The target was an ABC transporter ATP-binding protein from Gammaproteobacteria.

Target sequence: MPSPFLEIIELADGTVALRRPDEEGKPLLTIEFSEEARDFLQGNYVEVAKAMISTGMQMAGQIMEEDPDLEFDEHRVLH

Starting antibody Fv: VH: EVKLLESGPGLVQPSQTLSLTCTVSGFSDTNVVDSWVRQPPGKGLEWIAAITSKGSTYYNSALKSRLSINRDTSKSQVFLKMNSLQTEDTAIYFCTRMVELRMYFYWGPGTMVTVSS VL: DIQMTQSPPSLSASLGDKVTITCQASQDVYFQLAWYQQKPGKAPRQLIRYINNLLLGTPSRFSGSGSGRDFSFSISNVASEDIASYYCLQLQSGMTFGAGTKLEIK

Predicted complex (target, then binder):
Amino acid sequence: MPSPFLEIIELADGTVALRRPDEEGKPLLTIEFSEEARDFLQGNYVEVAKAMISTGMQMAGQIMEEDPDLEFDEHRVLH
Amino acid sequence: EVKLLESGPGLVQPSQTLSLTCTVSGFSDTNVVDSWVRQPPGKGLEWIAAITSKGSTYYNSALKSRLSINRDTSKSQVFLKMNSLQTEDTAIYFCTRMVELRMYFYWGPGTMVTVSS
Amino acid sequence: DIQMTQSPPSLSASLGDKVTITCQASQDVYFQLAWYQQKPGKAPRQLIRYINNLLLGTPSRFSGSGSGRDFSFSISNVASEDIASYYCLQLQSGMTFGAGTKLEIK
């Protein structure tokens, strides 16, 4: 089933990216491995990149300020 | 204050089409994913459909043939239509808005839809 | 489609207990897992995003953990206001809620 949320994909050049599914060509982040690293990881480099992205997203949530930043003065828009 | 409010018919008969409206106030339609989720009495939560800020639509695969989700940004409204209602479609229907990247959901209070002869 | 197998379906606890609820996904959901609380007659309330990140207003006695397909949610020092049903939610492919866990307090 397609998802309206974030996706992790492999790009044509072997780069692994995190992006929104309905935004082409502008990933939120990319991971690129050197040829030596790909040889070391063999067929597993995509799964390694996915694990790196997952860990990074969990860390980002722990570092971020309290939600929601969007609660400031939303009512000013409606006046 | 961000608020979501569902409105719908309450009681409908089998084979009819359900039309639900979610009105969103106090928040922009940018960088969000709006969804409909239902809950039959005494049962769990079931996602139905979603629409992104760019208008891409997504449906629960088991229900897809009967569903349509749309948005009117000028009125800050999200609509759900479900054809060919059956008694098993009796549920509380919630709309929800997720703010992208923060994965933060706003929920409406839900509206009860009863499908009965 | 991704199925979420949540257990147990219900549990009963004494005040001050620690309880743990698990969810297992049929496929890897990576980081896209959230936890919800729902009290009778109310809309669901999100507690946790991105596996283990507590949202504003979520008491620190709530926690989430896990990776891949296997996830856990715990409440330490259970209080009377924790009487509710709890659901996991995956967002990796559509939205799939677990079947829920009803928590009761003795």

All structures and effects on binding described here were computed, and none was measured experimentally.

The first variant combined H:K54R, H:M98L and L:S93D, and predicted affinity stayed about the same. (H: and L: mark the sequentially numbered heavy and light chains; target residues have no prefix.) H:Arg54 formed a salt bridge with Asp22 but also approached the positive Arg20, so attraction and repulsion may have cancelled. H:Leu98 lay against Phe5 as methionine had, and L:Asp93 reached Met1. The starting design remained the baseline, the best design so far and the parent of the next variant.

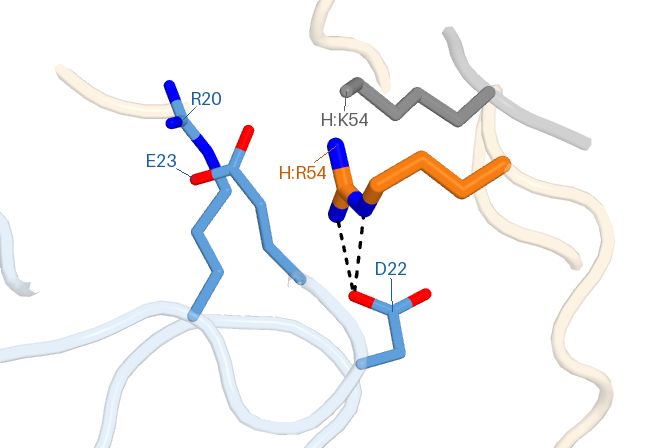
H:K54R is shown near Arg20, Asp22 and Glu23, with the old side chain gray, the new one orange and target residues blue. Throughout, dashed lines are the polar contacts of just the one model drawn; a bond that most other predictions lack is treated as absent in the text.

H:S56A, L:N52E and L:L56I together left predicted affinity essentially unchanged. Without a hydroxyl, H:Ala56 touched Asp22 but could not hydrogen-bond to it. L:Glu52 only grazed Gln58, while L:Ile56 met Pro68 and Glu71 in place of Glu66 and Asp67.

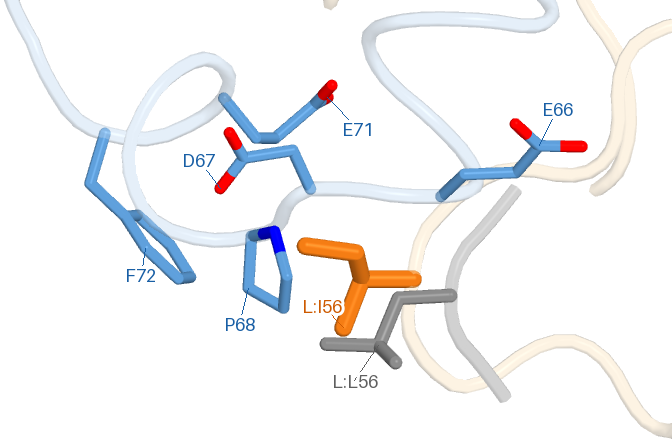
L:L56I is shown with Glu66, Asp67, Pro68 and Glu71.

With H:M98T and L:Q32V, predicted affinity was lower. L:Gln32 in CDR-L1 had rested against Leu6 and hydrogen-bonded to its backbone, whereas the short, nonpolar valine hardly reached it. That loss was a plausible cause, although the smaller H:Thr98, still touching Phe5, may have contributed.

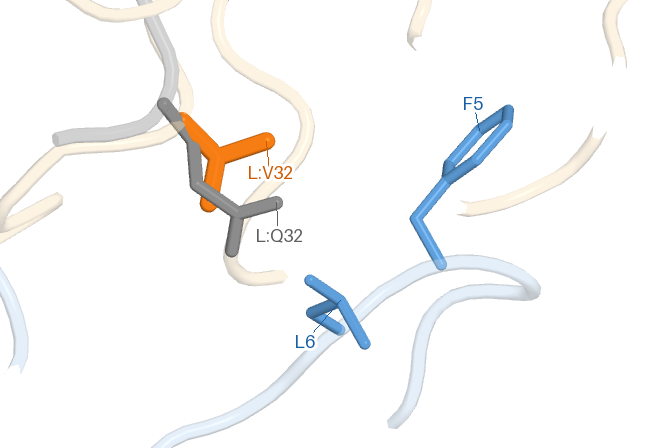
L:Q32V is shown beside Phe5 and Leu6.

Pairing H:V32Y with H:M98F gave higher predicted affinity, and both replacements entered the baseline. H:Phe98 in CDR-H3 kept the contact with Phe5, where a rigid aromatic ring may have fitted better than flexible methionine. H:Tyr32, like the valine before it, made no lasting target contact, but an indirect contribution could not be excluded.

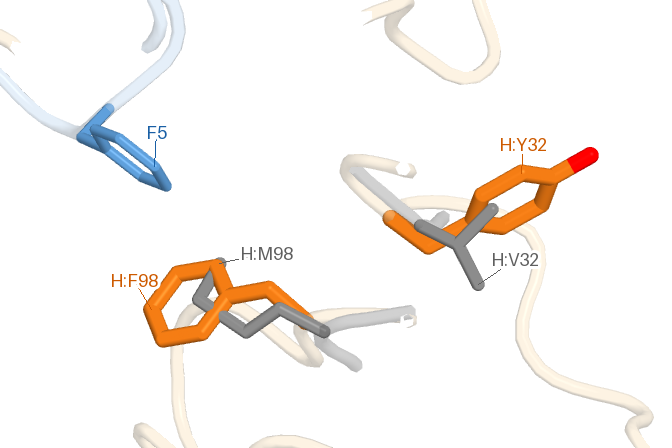
H:M98F and H:V32Y are shown with Phe5.

The next variant carried H:S56A, H:F98I and L:N52Q, and its predicted affinity was lower. H:Ala56 gave up the hydrogen bond to Asp22, and L:Gln52 lost one that asparagine made to Gln58 in this baseline. H:Ile98 still met Phe5. Since H:S56A had been tolerated earlier, the missing ring or the light-chain change seemed the likelier cause.

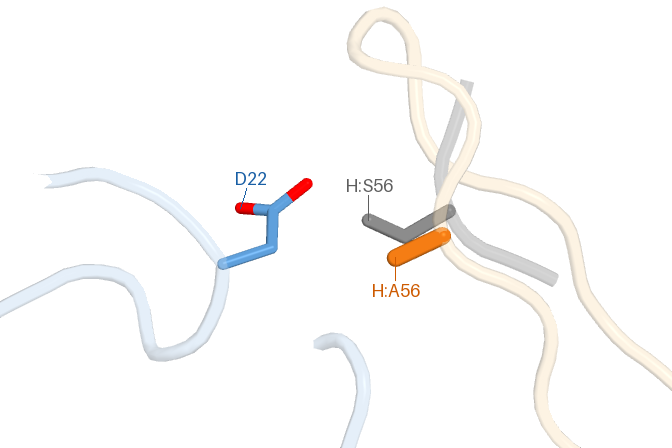
H:S56A is shown beside Asp22.

Introducing H:Y104G and L:F31D made predicted affinity far lower. L:Phe31 had covered a largely hydrophobic patch formed by Ile8, Leu18, Ile53, Ser54 and Met57. Aspartate left that patch for a salt bridge with Lys50, and the antibody shifted on the target. An ion pair probably could not repay so much lost nonpolar packing. H:Tyr104 had no stable target contact in the baseline, though glycine there may have loosened CDR-H3.

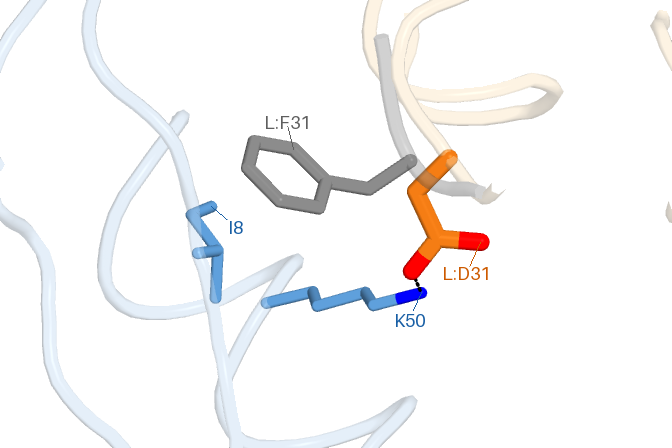
L:F31D is shown near Ile8 and Lys50, with the old binder overlaid on the new pose.

H:D29E with L:N52I had little effect on predicted affinity. Neither acidic side chain at H:29 engaged the target consistently. L:Ile52 exchanged the hydrogen bond to Gln58 for packing against the same residue, suggesting that this bond was dispensable.

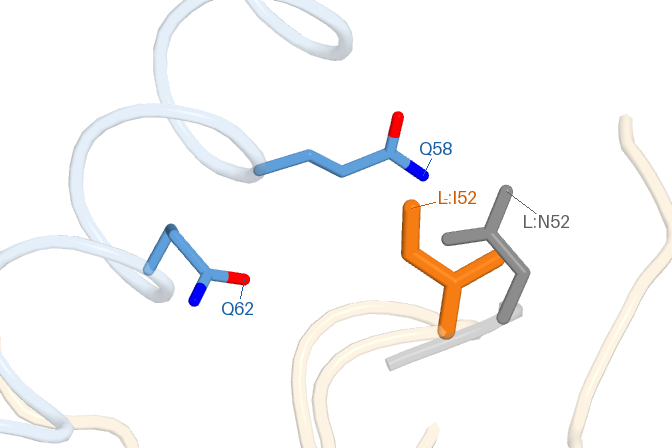
L:N52I is shown with Gln58 and Gln62.

After H:K54H, L:R49W and L:G94I, predicted affinity was lower. H:His54 lost lysine's contacts with the acidic Asp22 and Glu23, and L:Trp49 lost arginine's hydrogen bond to the Gly61 backbone. L:Ile94 touched Met1 but lacked glycine's backbone hydrogen bond to Ser3. The antibody also moved, so no single loss could be blamed.

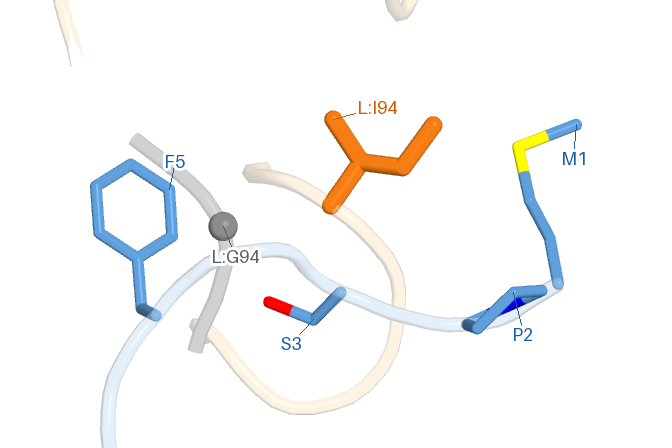
L:G94I is shown with Met1, Pro2, Ser3 and Phe5.

A variant bearing H:N31H and L:Y50F roughly matched the baseline in predicted affinity. H:His31 stayed against Arg20 and added a hydrogen bond to Glu23. L:Phe50 preserved tyrosine's contacts with Met57, Gln58 and Gly61, which suggested that this stretch of target helix needed no hydroxyl on the ring.

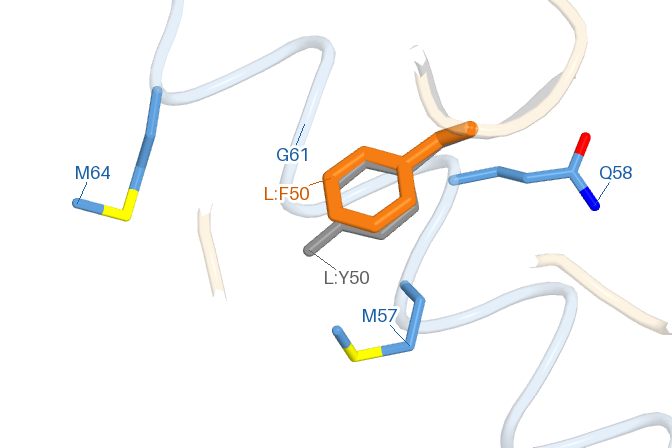
L:Y50F is shown against Met57, Gln58 and Gly61.

H:F98L plus L:Y30L lowered predicted affinity. L:Leu30 still lay against Ile8 and Lys50 but could not reproduce tyrosine's hydrogen bond to the lysine. H:Leu98 remained on Phe5, and the binding pose shifted. Each position had lost an aromatic ring, and either loss could have mattered.

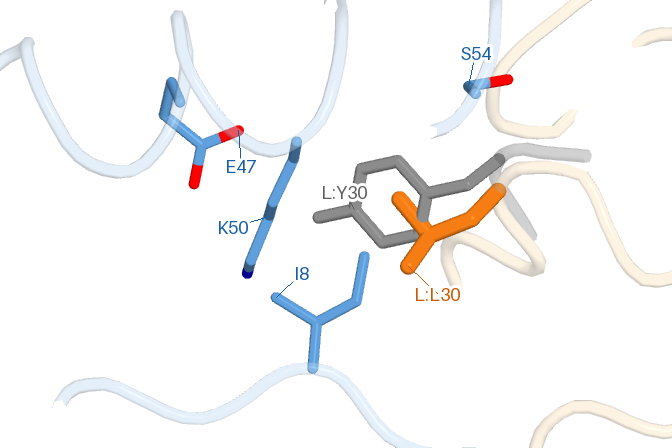
L:Y30L is shown with Ile8, Glu47, Lys50 and Ser54.

The neighboring replacements L:Y30K and L:F31W resulted in much lower predicted affinity. L:Lys30 kept only the Ile8 contact, losing both packing and hydrogen bonding with Lys50, whose positive charge may have repelled it. L:Trp31 covered the same patch as phenylalanine but lost a backbone hydrogen bond to Ser54. Its bulk may have fitted poorly, though the two effects could not be separated.

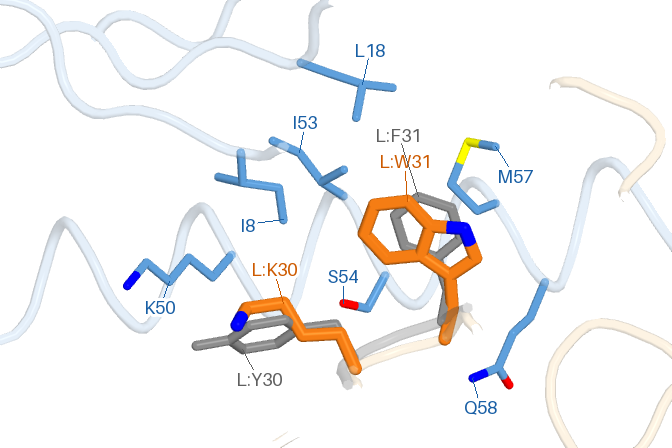
L:F31W and L:Y30K are shown with Ile8, Leu18, Lys50, Ile53, Ser54 and Met57.

When H:S28T, H:E100V and L:Q92R were combined, predicted affinity was lower. H:Glu100 had formed a salt bridge with Arg20, whereas valine settled against Leu6, making the lost charge pairing the most evident explanation. H:Thr28 had no persistent target contact, and L:Arg92 gained a backbone hydrogen bond to Ser3.

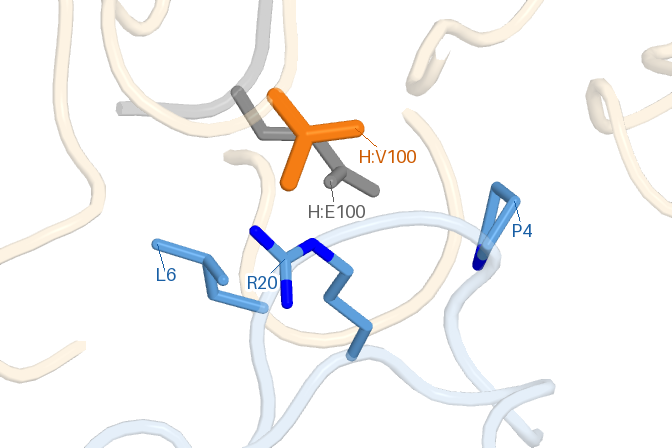
H:E100V is shown with Pro4, Leu6 and Arg20.

H:N31H together with L:L33F produced higher predicted affinity, and this variant became the baseline. Histidine again lay against Arg20, this time also hydrogen-bonding to it. Neither side chain at L:33 held a contact with the target. Because H:N31H had brought no gain alongside L:Y50F, L:Phe33 may have helped indirectly by supporting CDR-L1, but the contacts did not settle this.

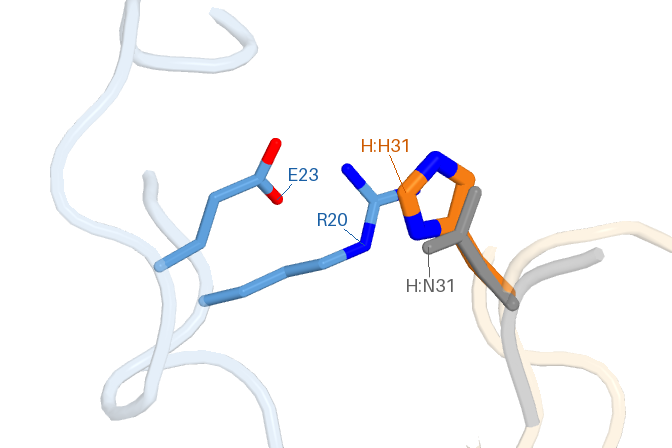
H:N31H is shown near Arg20 and Glu23.

With L:V29L, L:Y50F and L:N52I, predicted affinity was higher, and all three were carried forward. L:Phe50 kept its helix contacts and added a backbone hydrogen bond to Gln58, while L:Ile52 packed against that glutamine. Both replacements had appeared separately in neutral variants. The gain might therefore have reflected their combination, the newer baseline, or an internal effect of L:Leu29, which did not steadily touch the target.

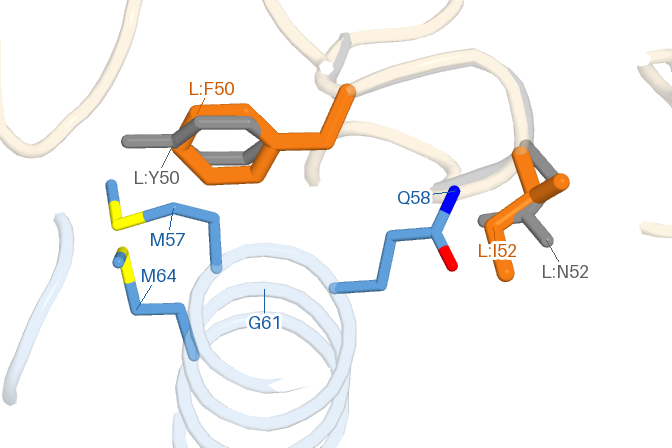
L:Y50F and L:N52I are shown with Met57, Gln58, Gly61 and Met64.

Combining H:R102Y, L:I51Y and L:N53Q led to lower predicted affinity. H:Tyr102 retained arginine's contact with Met64 but not its salt bridge with Glu74, and the bridge between L:Arg49 and Glu71 also disappeared. L:Tyr51 gained packing against Gln58, and L:Gln53 kept the hydrogen bond to that residue's backbone. The lost charge pairs may have outweighed the added packing.

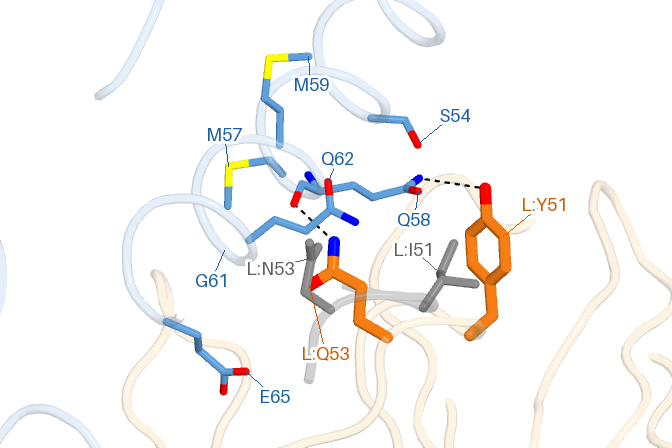
L:N53Q and L:I51Y are shown with Gln58, Gly61, Gln62 and nearby target residues.

For H:H31D, H:K54R and L:I52N, predicted affinity held about level, and the baseline was kept. H:Arg54 once more paired with Asp22 while approaching Arg20. H:Asp31 touched Arg20 but sat near the negative Glu23, so this mixed-charge loop seemed to offer each new side chain both a partner and a penalty. L:Asn52 only brushed Gln58.

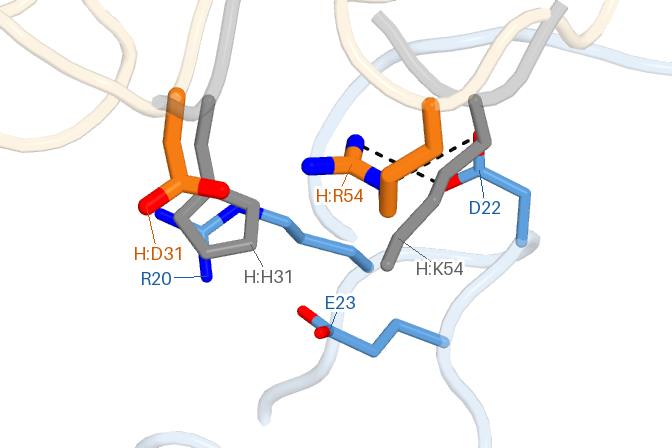
H:K54R and H:H31D are shown with Arg20, Asp22 and Glu23.

The variant with H:A50V and H:L101Q had far lower predicted affinity. H:Leu101 had made only glancing contacts with Leu6, Arg20, Leu28, Met57 and Met64, and glutamine retained just the last. A polar amide may have been costly in these mostly nonpolar surroundings. Alternatively, H:Val50 may have crowded Pro4, which it now touched as H:Val33 lost contact. Direct contacts alone did not explain so large a drop.

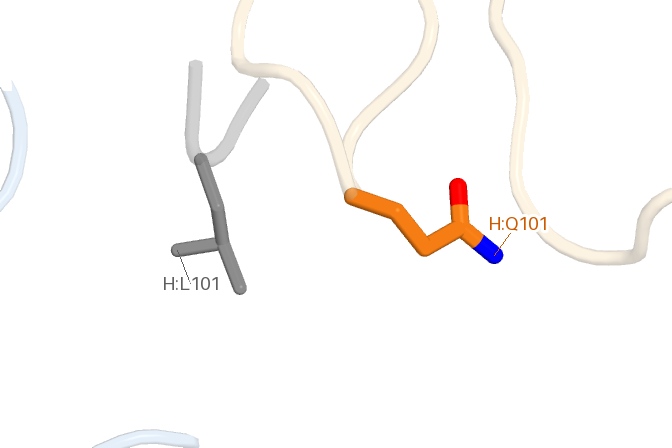
H:L101Q is shown with the old binder overlaid on the new pose and no target residue near enough to draw.

H:H31Y and H:E100T yielded lower predicted affinity. H:Tyr31 kept the Arg20 contact and gained a hydrogen bond to Asp22, while H:Thr100 stayed on Leu6 but lost the Arg20 salt bridge. This echoed the variant containing H:E100V and strengthened the inference that the negative charge mattered.

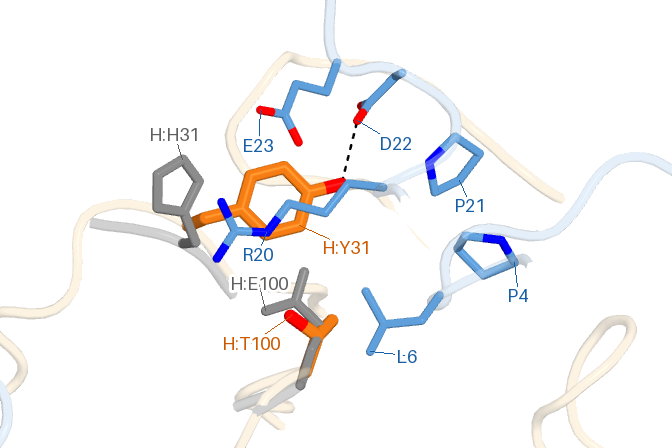
H:H31Y and H:E100T are shown with Leu6, Arg20 and Asp22.

The best design overall carried H:N31H, H:V32Y, H:M98F, L:V29L, L:L33F, L:Y50F and L:N52I. Its predicted affinity was far higher than that of the starting design, and its interface was modelled with confidence.

Final sequence: VH: EVKLLESGPGLVQPSQTLSLTCTVSGFSDTHYVDSWVRQPPGKGLEWIAAITSKGSTYYNSALKSRLSINRDTSKSQVFLKMNSLQTEDTAIYFCTRFVELRMYFYWGPGTMVTVSS VL: DIQMTQSPPSLSASLGDKVTITCQASQDLYFQFAWYQQKPGKAPRQLIRFIINLLLGTPSRFSGSGSGRDFSFSISNVASEDIASYYCLQLQSGMTFGAGTKLEIK

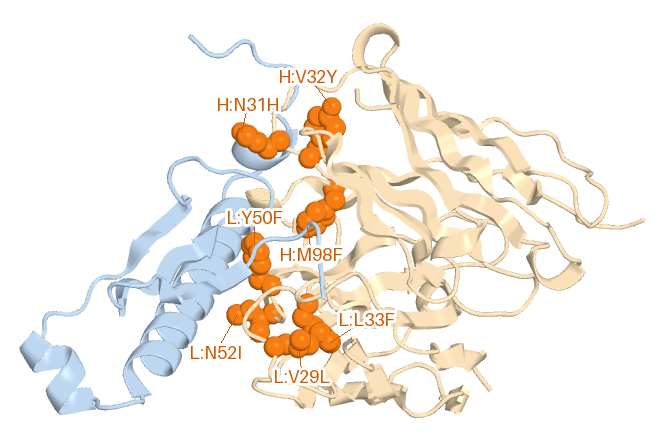
The whole final complex is shown with the target pale blue, the binder pale orange and side chains that differ from the start as orange spheres.

Taken together, the predictions favored aromatic rings on the target's nonpolar surfaces: phenylalanine at H:98 against Phe5, phenylalanine at L:31 on the patch around Ile8 and Met57, tyrosine at L:30 beside Lys50, and a ring at L:50 along the helix. Around these, they favored H:Glu100 opposite Arg20, H:Arg102 opposite Glu74, and L:Gln32 bonded to the Leu6 backbone, with H:50 kept small and H:101 hydrophobic. Every improvement also included a larger side chain without steady target contact, at H:32, L:33 or L:29, although none was tested alone. As far as grouped replacements could show, the predictions argued against adding charge at L:30 or L:31, trading the H:98 ring for an aliphatic side chain, making H:101 polar, or giving up the CDR-H3 salt bridges.